# Reading a kinase interface through minibinder swaps

The binder covers a mixed surface on a serine/threonine-protein kinase from Bacillaceae: a helix rich in leucine and aromatic side chains, neighbouring loops with exposed backbone, and a stretch of helix and strands where nonpolar and charged residues lie side by side.

The target sequence, which may be a single domain of the protein: MEDFKSICVTEGIKKVDVIKNPTSFPLIGKGAQGAVFKISSDKCVKICAKPEFAAKEGNVLKIAQESPAIPRLYEVGHNYIIMEYLEGPTLFQYLESGGSYPKN

The starting design, a 93-residue minibinder: NDELNILIKIVLIQLSLFKGLNPDDEEVQKDADDLEDDVRDIAENLDEEEAEKKIRKKAKKFLKKFDLDDGGYIGIRVKSPDSGEEVIVQFNF

Predicted starting complex, target first:
Amino acid sequence: MEDFKSICVTEGIKKVDVIKNPTSFPLIGKGAQGAVFKISSDKCVKICAKPEFAAKEGNVLKIAQESPAIPRLYEVGHNYIIMEYLEGPTLFQYLESGGSYPKN
Amino acid sequence: NDELNILIKIVLIQLSLFKGLNPDDEEVQKDADDLEDDVRDIAENLDEEEAEKKIRKKAKKFLKKFDLDDGGYIGIRVKSPDSGEEVIVQFNF
């Protein structure tokens, strides 16, 4: 597996900027605190712009793990989070569908 | 109906996670609380078809305001308690 720790992310205006991605892992989403890359068919990694973002989100996800709705959390690292990747529409696409949506 | 209940659960989970990740952002806290109140009021006071349409519209506006309408990456499983049907929706934060 390529080393996702070589991916560099920094804070941007509204969403983070991916400064460097020397891996073949595709970017699947960005937010204000990090960018998420698909590392396998069933796993993704969020690379956070700051270590405290990874710690905060990791803690939220750890507390939420009792819920069957929440993706499985595999690892919280210094500035990254490895979690289950689940394919499906985005929330915005789901809201646009007008009562039609993909099923698991 | 089952579709409205799934929609409500999806929206409320999004709001709960977004608030949890932004605890010191007053605009996030207020707007998320307002939308949650709206969703509950709409579900209690309108026909299911009208409620669904209105909730979708309000939720879309919320996502656009916070730049959450572009992409998604954290898959959330929502299972209907009635049918057992499972929907996966990807959230953005």

Every structure and binding outcome here is a computed prediction, with no laboratory measurement behind it. Each trial makes one or more swaps in the template, meaning the best design so far, and is compared with it. Swap positions always refer to the binder.

## 1. K to I at position 60

Is K to I at position 60 a help, a hindrance, or neither for binding the target?

Prediction: Neither, really, so the template stays. In the binder's third helix, K60 lies against target F92, L95 and E96, forming a salt bridge with the glutamate. Isoleucine keeps the nonpolar partners and loses E96, which suggests that the salt bridge is dispensable.

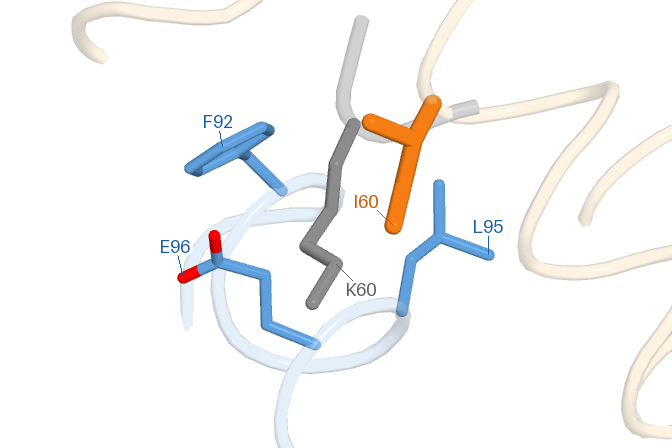
K to I at position 60 beside target F92, L95 and E96, with the old side chain gray, the new one orange and the target's residues blue. Only one of the repeated predictions is pictured each time, with dashes for its possible hydrogen bonds; the description keeps to bonds found in a majority of the models.

## 2. E to D at position 3

Should the variant with E to D at position 3 bind worse than the template?

Prediction: No, about the same, and the swap is not kept. Binder E3, early in the first helix, only grazes target Y101. The shorter aspartate has no lasting contact, but there seems to be little to lose here.

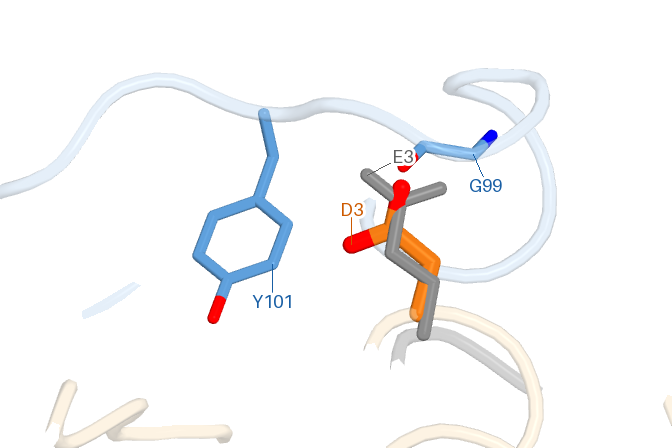
E to D at position 3, with target G99 and Y101.

## 3. K to M at position 60

Would the binder bind better or worse after K to M at position 60?

Prediction: Neither, it should be similar, so lysine stays. Methionine is long enough to reach the same target residues, F92, L95 and E96, but has no charge for a salt bridge. As with isoleucine, nonpolar contact appears to be enough.

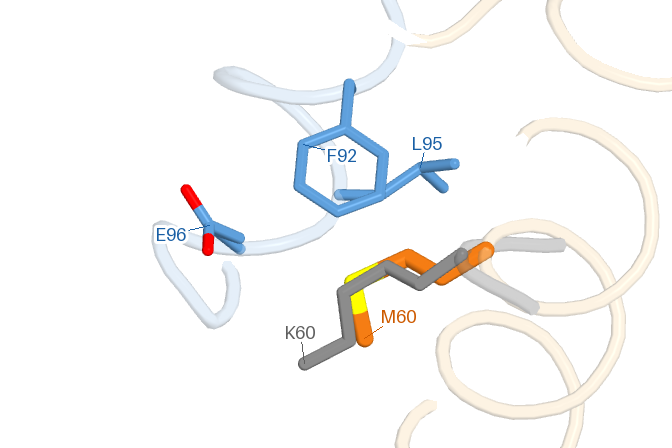
K to M at position 60, with target F92, L95 and E96.

## 4. R to S at position 77

Is R to S at position 77 an upgrade?

Prediction: No, more of a sidegrade, and the template is unchanged. In the binder's first strand, R77 rests against target A69 and L86 and pairs with the charge of target E84. Serine gives these up but keeps the backbone hydrogen bond to A69. That main-chain link may matter more than the side chain.

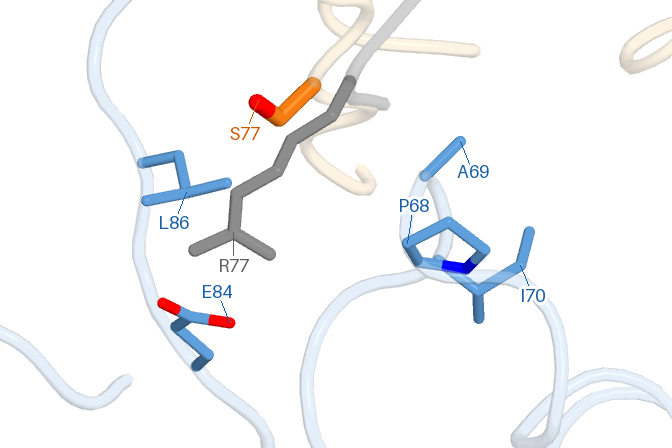
R to S at position 77, with target P68, A69, I70, E84 and L86.

## 5. D to M at position 69

Can the variant with D to M at position 69 out-bind the template?

Prediction: No, it ties and is set aside. This binder loop residue touches target F92 as either aspartate or methionine. A nonpolar side chain generally suits an aromatic ring, but here it finds no additional partner.

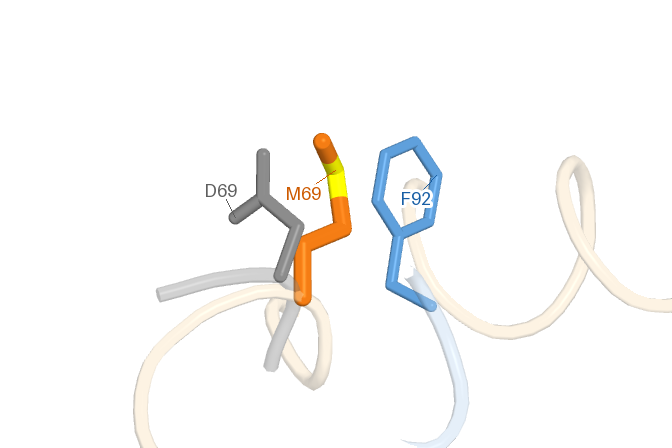
D to M at position 69, with target F92.

## 6. E to Y at position 52 and I to K at position 88

Would E to Y at position 52, together with I to K at position 88, be a step backward?

Prediction: No, more like standing still, and neither swap is kept. In the third helix, binder Y52 makes a hydrogen bond to the backbone of target G98, where glutamate has no stable partner. In the second strand, binder I88 sits against target L86, whereas lysine only skims L86 through P89.

Elsewhere, binder R56 loses its hydrogen bond to target Y94, and binder I76 and Q90 lose touch with target A69 and G88, respectively. Gains and losses may cancel, though the swaps cannot be judged separately.

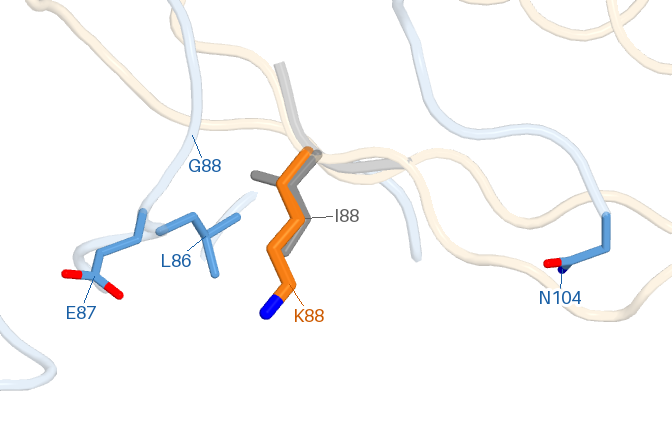
I to K at position 88, with target L86, E87, G88 and N104.

## 7. L to V at position 63

What is the verdict on L to V at position 63: a help, a hindrance, or neither?

Prediction: Neither, so leucine remains. From the third helix, binder L63 meets target L91, F92 and L95. The shorter valine no longer reaches L95, and binder Y73 parts from target I28. A smaller nonpolar side chain apparently covers enough of this patch.

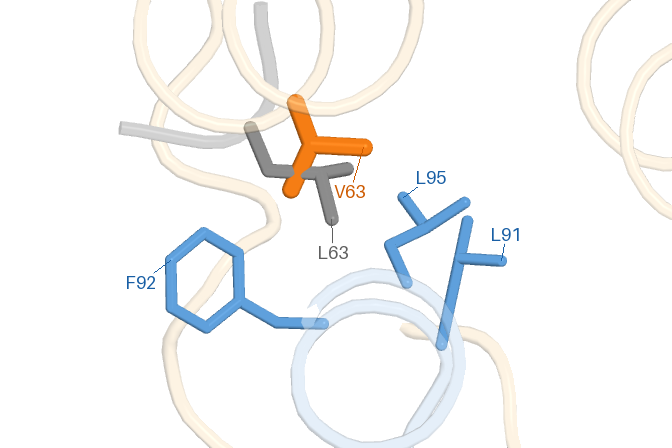
L to V at position 63, with target L91, F92 and L95.

## 8. I to L at position 74 and N to V at position 92

Should I to L at position 74, combined with N to V at position 92, weaken binding?

Prediction: No, it should be about the same, and the template stands. In the first strand, binder L74 adds target L61 to isoleucine's partners, P71 and M83. Near the binder's end, position 92 only brushes target K15 and K30 as either residue. Binder Q90 gains contact with target P89, while binder K60 loses its salt bridge. The tie describes the pair, leaving each swap's own effect open.

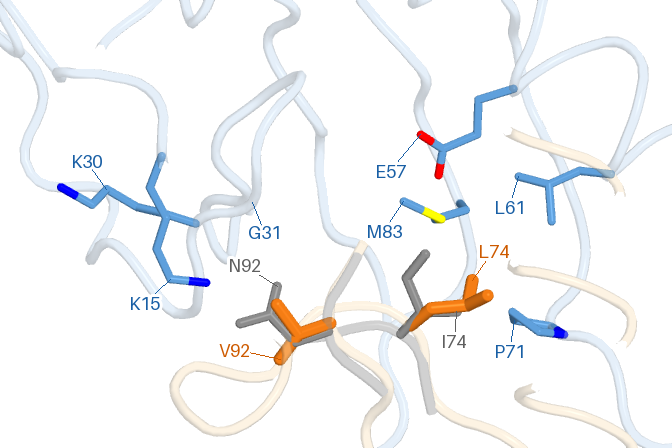
I to L at position 74 and N to V at position 92, with target residues including K15, K30, L61, P71 and M83.

## 9. L to E at position 21

Would binding be better or worse after L to E at position 21?

Prediction: Worse, apparently, so the swap is dropped. In the first helix, binder L21 lies against target E57 and V60, and its backbone makes a hydrogen bond to target K56. Glutamate instead meets target A32 and Q33, bonding to their backbone.

The binder seems to shift as a whole. Its G72 gains backbone bonds to target I28 and G29, while its L17, Y73 and Q90 lose target I70, I28 and G88, respectively. A likely reason is that a negative charge sits poorly beside nonpolar V60 and acidic E57.

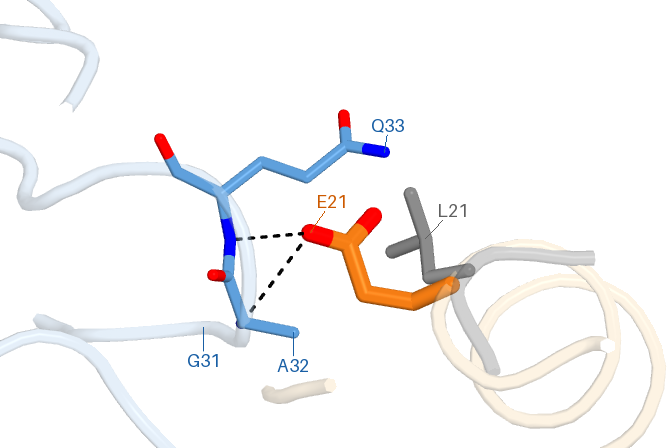
L to E at position 21, with the old binder laid onto the new pose beside target G31, A32 and Q33.

## 10. I to F at position 10

Is I to F at position 10 an upgrade?

Prediction: Yes, an upgrade, and this design becomes the template. Both side chains reach from the first helix to target Y94, but phenylalanine offers a broad aromatic face that plausibly fits the tyrosine ring better. Elsewhere, binder L21 gains contact with target K56, and binder Y73 loses target I28.

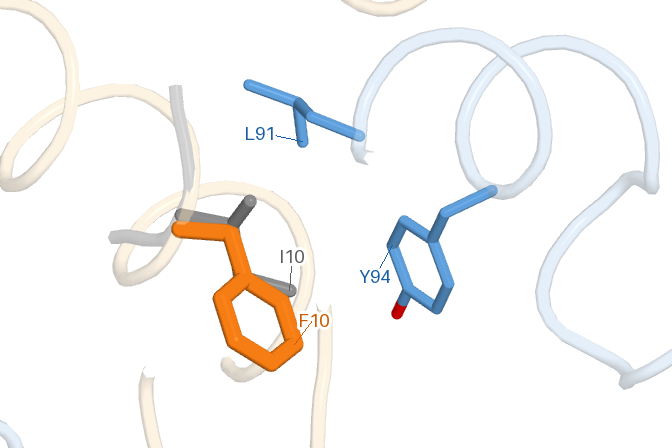
I to F at position 10, with target L91 and Y94.

## 11. P to D at position 23 and R to F at position 56

Can P to D at position 23, with R to F at position 56, beat the template?

Prediction: No, it falls short, and both swaps are discarded. In a binder loop, D23 turns proline's faint contact with target K56 into a salt bridge. In the third helix, binder F56 still touches target L95 and G98 but cannot make arginine's hydrogen bonds to the backbone of target Y94 and L95. Binder L63 also loses target L95. The missing bonds may outweigh the new bridge, although removing proline could also loosen the loop.

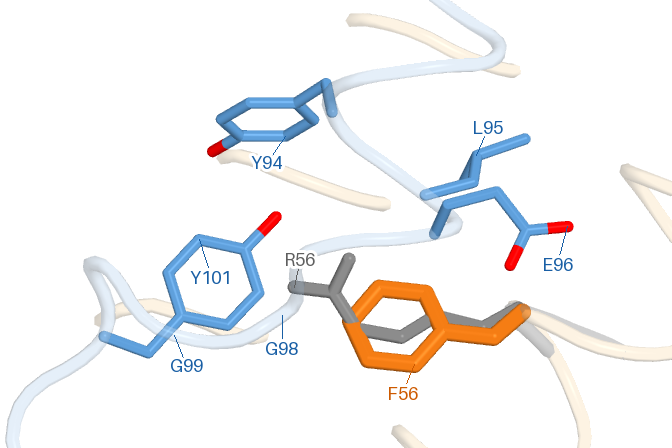
R to F at position 56, with target residues including Y94, L95, E96 and G98.

## 12. L to E at position 46

Would L to E at position 46 be a step backward for this binder?

Prediction: No, more like standing still, so the template holds. Neither leucine nor glutamate at this loop position makes a persistent contact with the target, which probably explains why the added charge is tolerated.

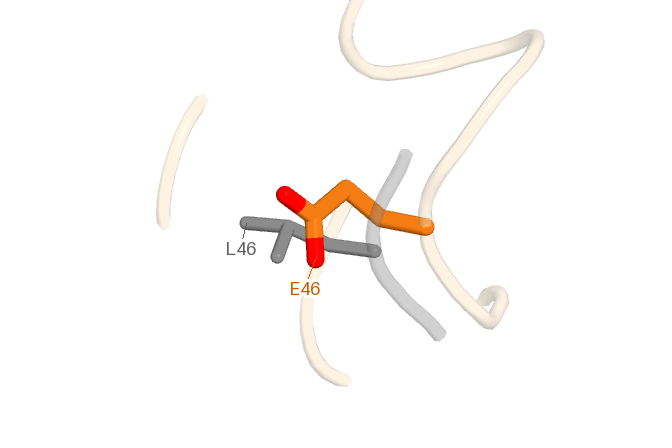
L to E at position 46, with no target residue close enough to be drawn.

## 13. I to L at position 74

Is I to L at position 74, on its own, a help, a hindrance, or neither?

Prediction: A help, and L74 joins F10 in the template. Leucine keeps target P71 and trades target M83 for L61. Neighbouring binder Y73 takes up M83 and gains a hydrogen bond to target E57. Binder R56 also bonds to the backbone of target G98, while binder L21 loses its packing against target K56.

Moving the side chain's branch point may let the strand settle more snugly. Trial 8 ties with this same swap, but it also changes position 92 and lacks F10, so either difference could matter.

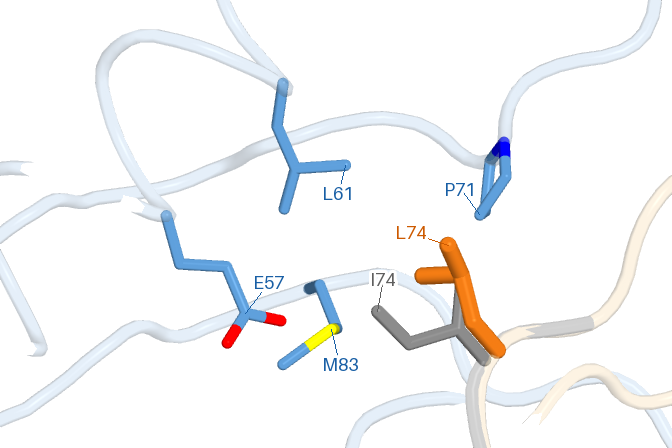
I to L at position 74, with target E57, L61, P71 and M83.

## 14. Q to R at position 14

Should the variant with Q to R at position 14 bind worse than the template?

Prediction: No, about the same, and glutamine stays. Both residues lean on target L91 from the first helix, probably through the hydrocarbon part of the side chain. Binder R56 loses its hydrogen bond to target G98 without evident cost.

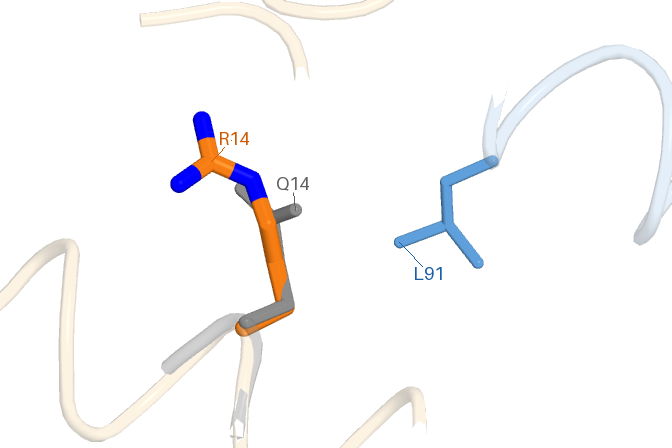
Q to R at position 14, with target L91.

## 15. E to R at position 3

Would the binder fare better or worse after E to R at position 3?

Prediction: Neither, it should be similar, so the swap is left out. In this template binder E3 brushes target Y94 and G98, and arginine just reaches target Y101. Reversing the charge matters as little as shortening the side chain, as might be expected at the rim of an interface.

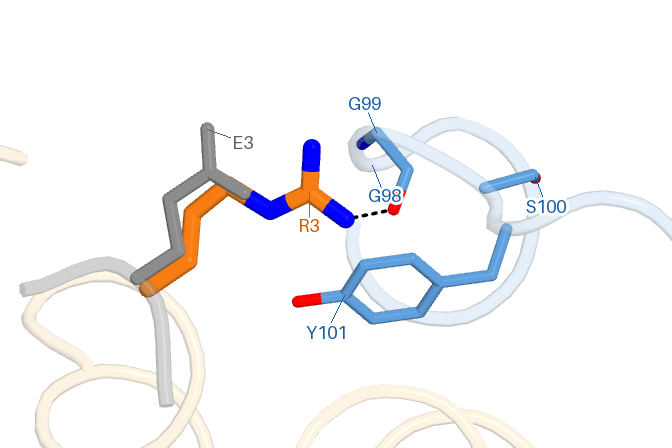
E to R at position 3, with target G98, G99, S100 and Y101.

## 16. D to M at position 69 and Q to L at position 90

Is D to M at position 69, plus Q to L at position 90, an upgrade?

Prediction: No, more of a sidegrade, and neither is carried forward. Binder M69 again keeps target F92. In the second strand, binder L90 loses glutamine's hydrogen bond to the backbone of target L86, stays against target G88 and adds side-chain contact with P89. Its backbone bonds to target P89 and L91 survive, and they may be the main anchor here.

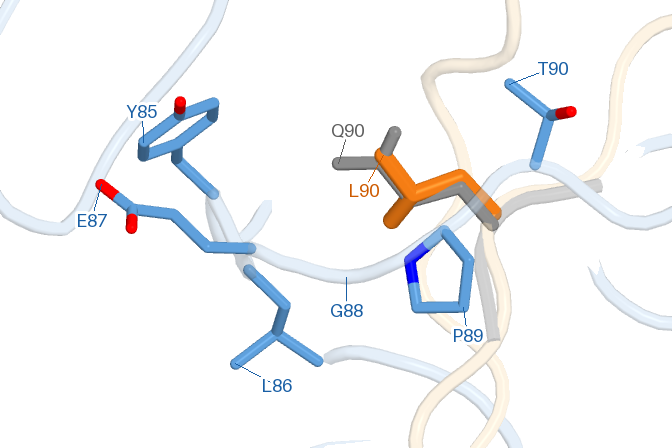
Q to L at position 90, with target Y85 through T90.

## 17. L to V at position 21 and G to A at position 71

Can the variant with L to V at position 21 and G to A at position 71 out-bind the template?

Prediction: No, it falls short, and the template is retained. Binder V21 keeps leucine's partners, target E57 and V60. In a binder loop, G71 lightly touches target T90, and alanine adds a faint contact with target G29. Binder D67 even gains a salt bridge to target K14, and binder F93 meets target E57.

These contacts do not explain the decline. Valine may fill its site less well, or the loop may need glycine's flexibility.

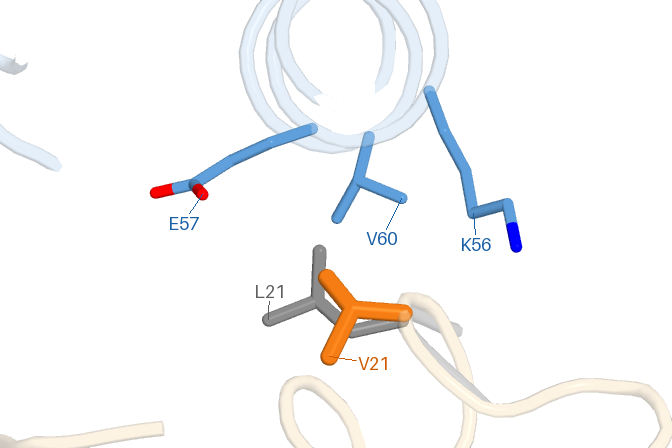
L to V at position 21, with target K56, E57 and V60.

## 18. G to A at position 20 and F to L at position 93

Would G to A at position 20, with F to L at position 93, be a step backward?

Prediction: No, a step forward, and both swaps enter the template. In the first helix, binder G20 hardly reaches target V60, whereas alanine settles against it, and binder L21 regains its packing against target K56. The binder's terminal position 93 has no stable target contact as either residue. Alanine's methyl group and preference for helices offer a plausible explanation, but neither swap is tested alone.

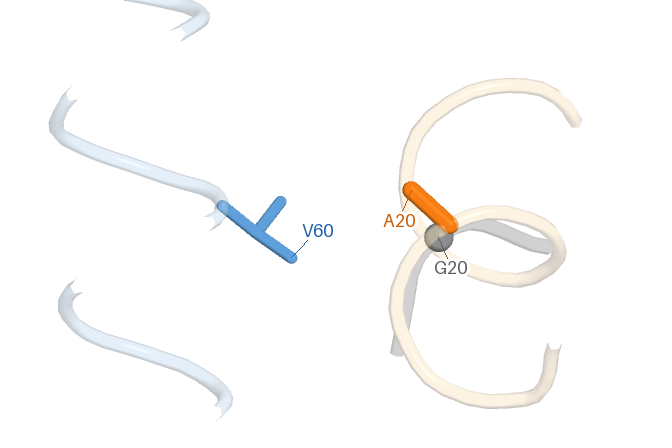
G to A at position 20, with target V60.

## The resulting design

The overall best design comes from trial 18 and is predicted to bind far better than the start. It carries I to F at position 10, G to A at position 20, I to L at position 74 and F to L at position 93.

Its sequence: NDELNILIKFVLIQLSLFKALNPDDEEVQKDADDLEDDVRDIAENLDEEEAEKKIRKKAKKFLKKFDLDDGGYLGIRVKSPDSGEEVIVQFNL

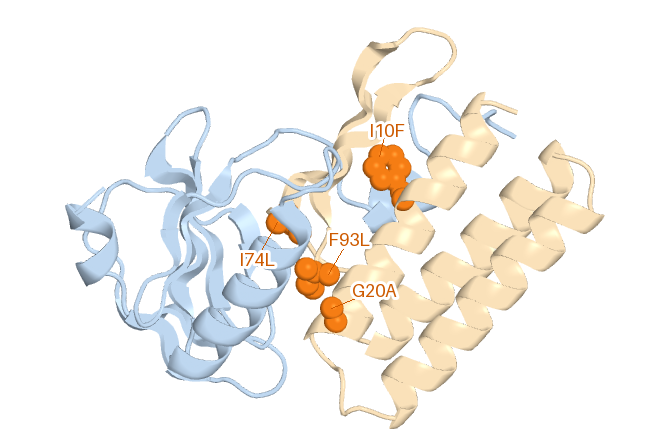
The whole final complex, with the target pale blue, the binder pale orange and the side chains that differ from the start as orange spheres.

## What does this target want from a binder?

The predictions favor close nonpolar contact in two areas. On the target helix bearing L91, F92, Y94 and L95, they favor aromatic F10 in the binder, supported by A59, L63, V89 and F91. Binder position 60 accepts lysine, isoleucine or methionine, and position 63 tolerates valine. Around target V60, L61 and P71, they favor leucine at binder positions 21 and 74, and probably alanine at 20.

Hydrogen bonds complete the modelled interface. Binder positions 77 and 90 pair with the target through their backbones and tolerate the side chains tried. Binder Y73 bonds to target K46 and E57, and binder R56 to the backbone of target L95.

The predictions argue against glutamate at position 21. Less certainly, since the evidence comes from paired swaps, they discourage D23 with F56 and V21 with A71. The swaps at peripheral positions 3 and 46 bring no predicted gain, and salt bridges are a poor guide: designs that lose one can tie, and designs that gain one can fall behind.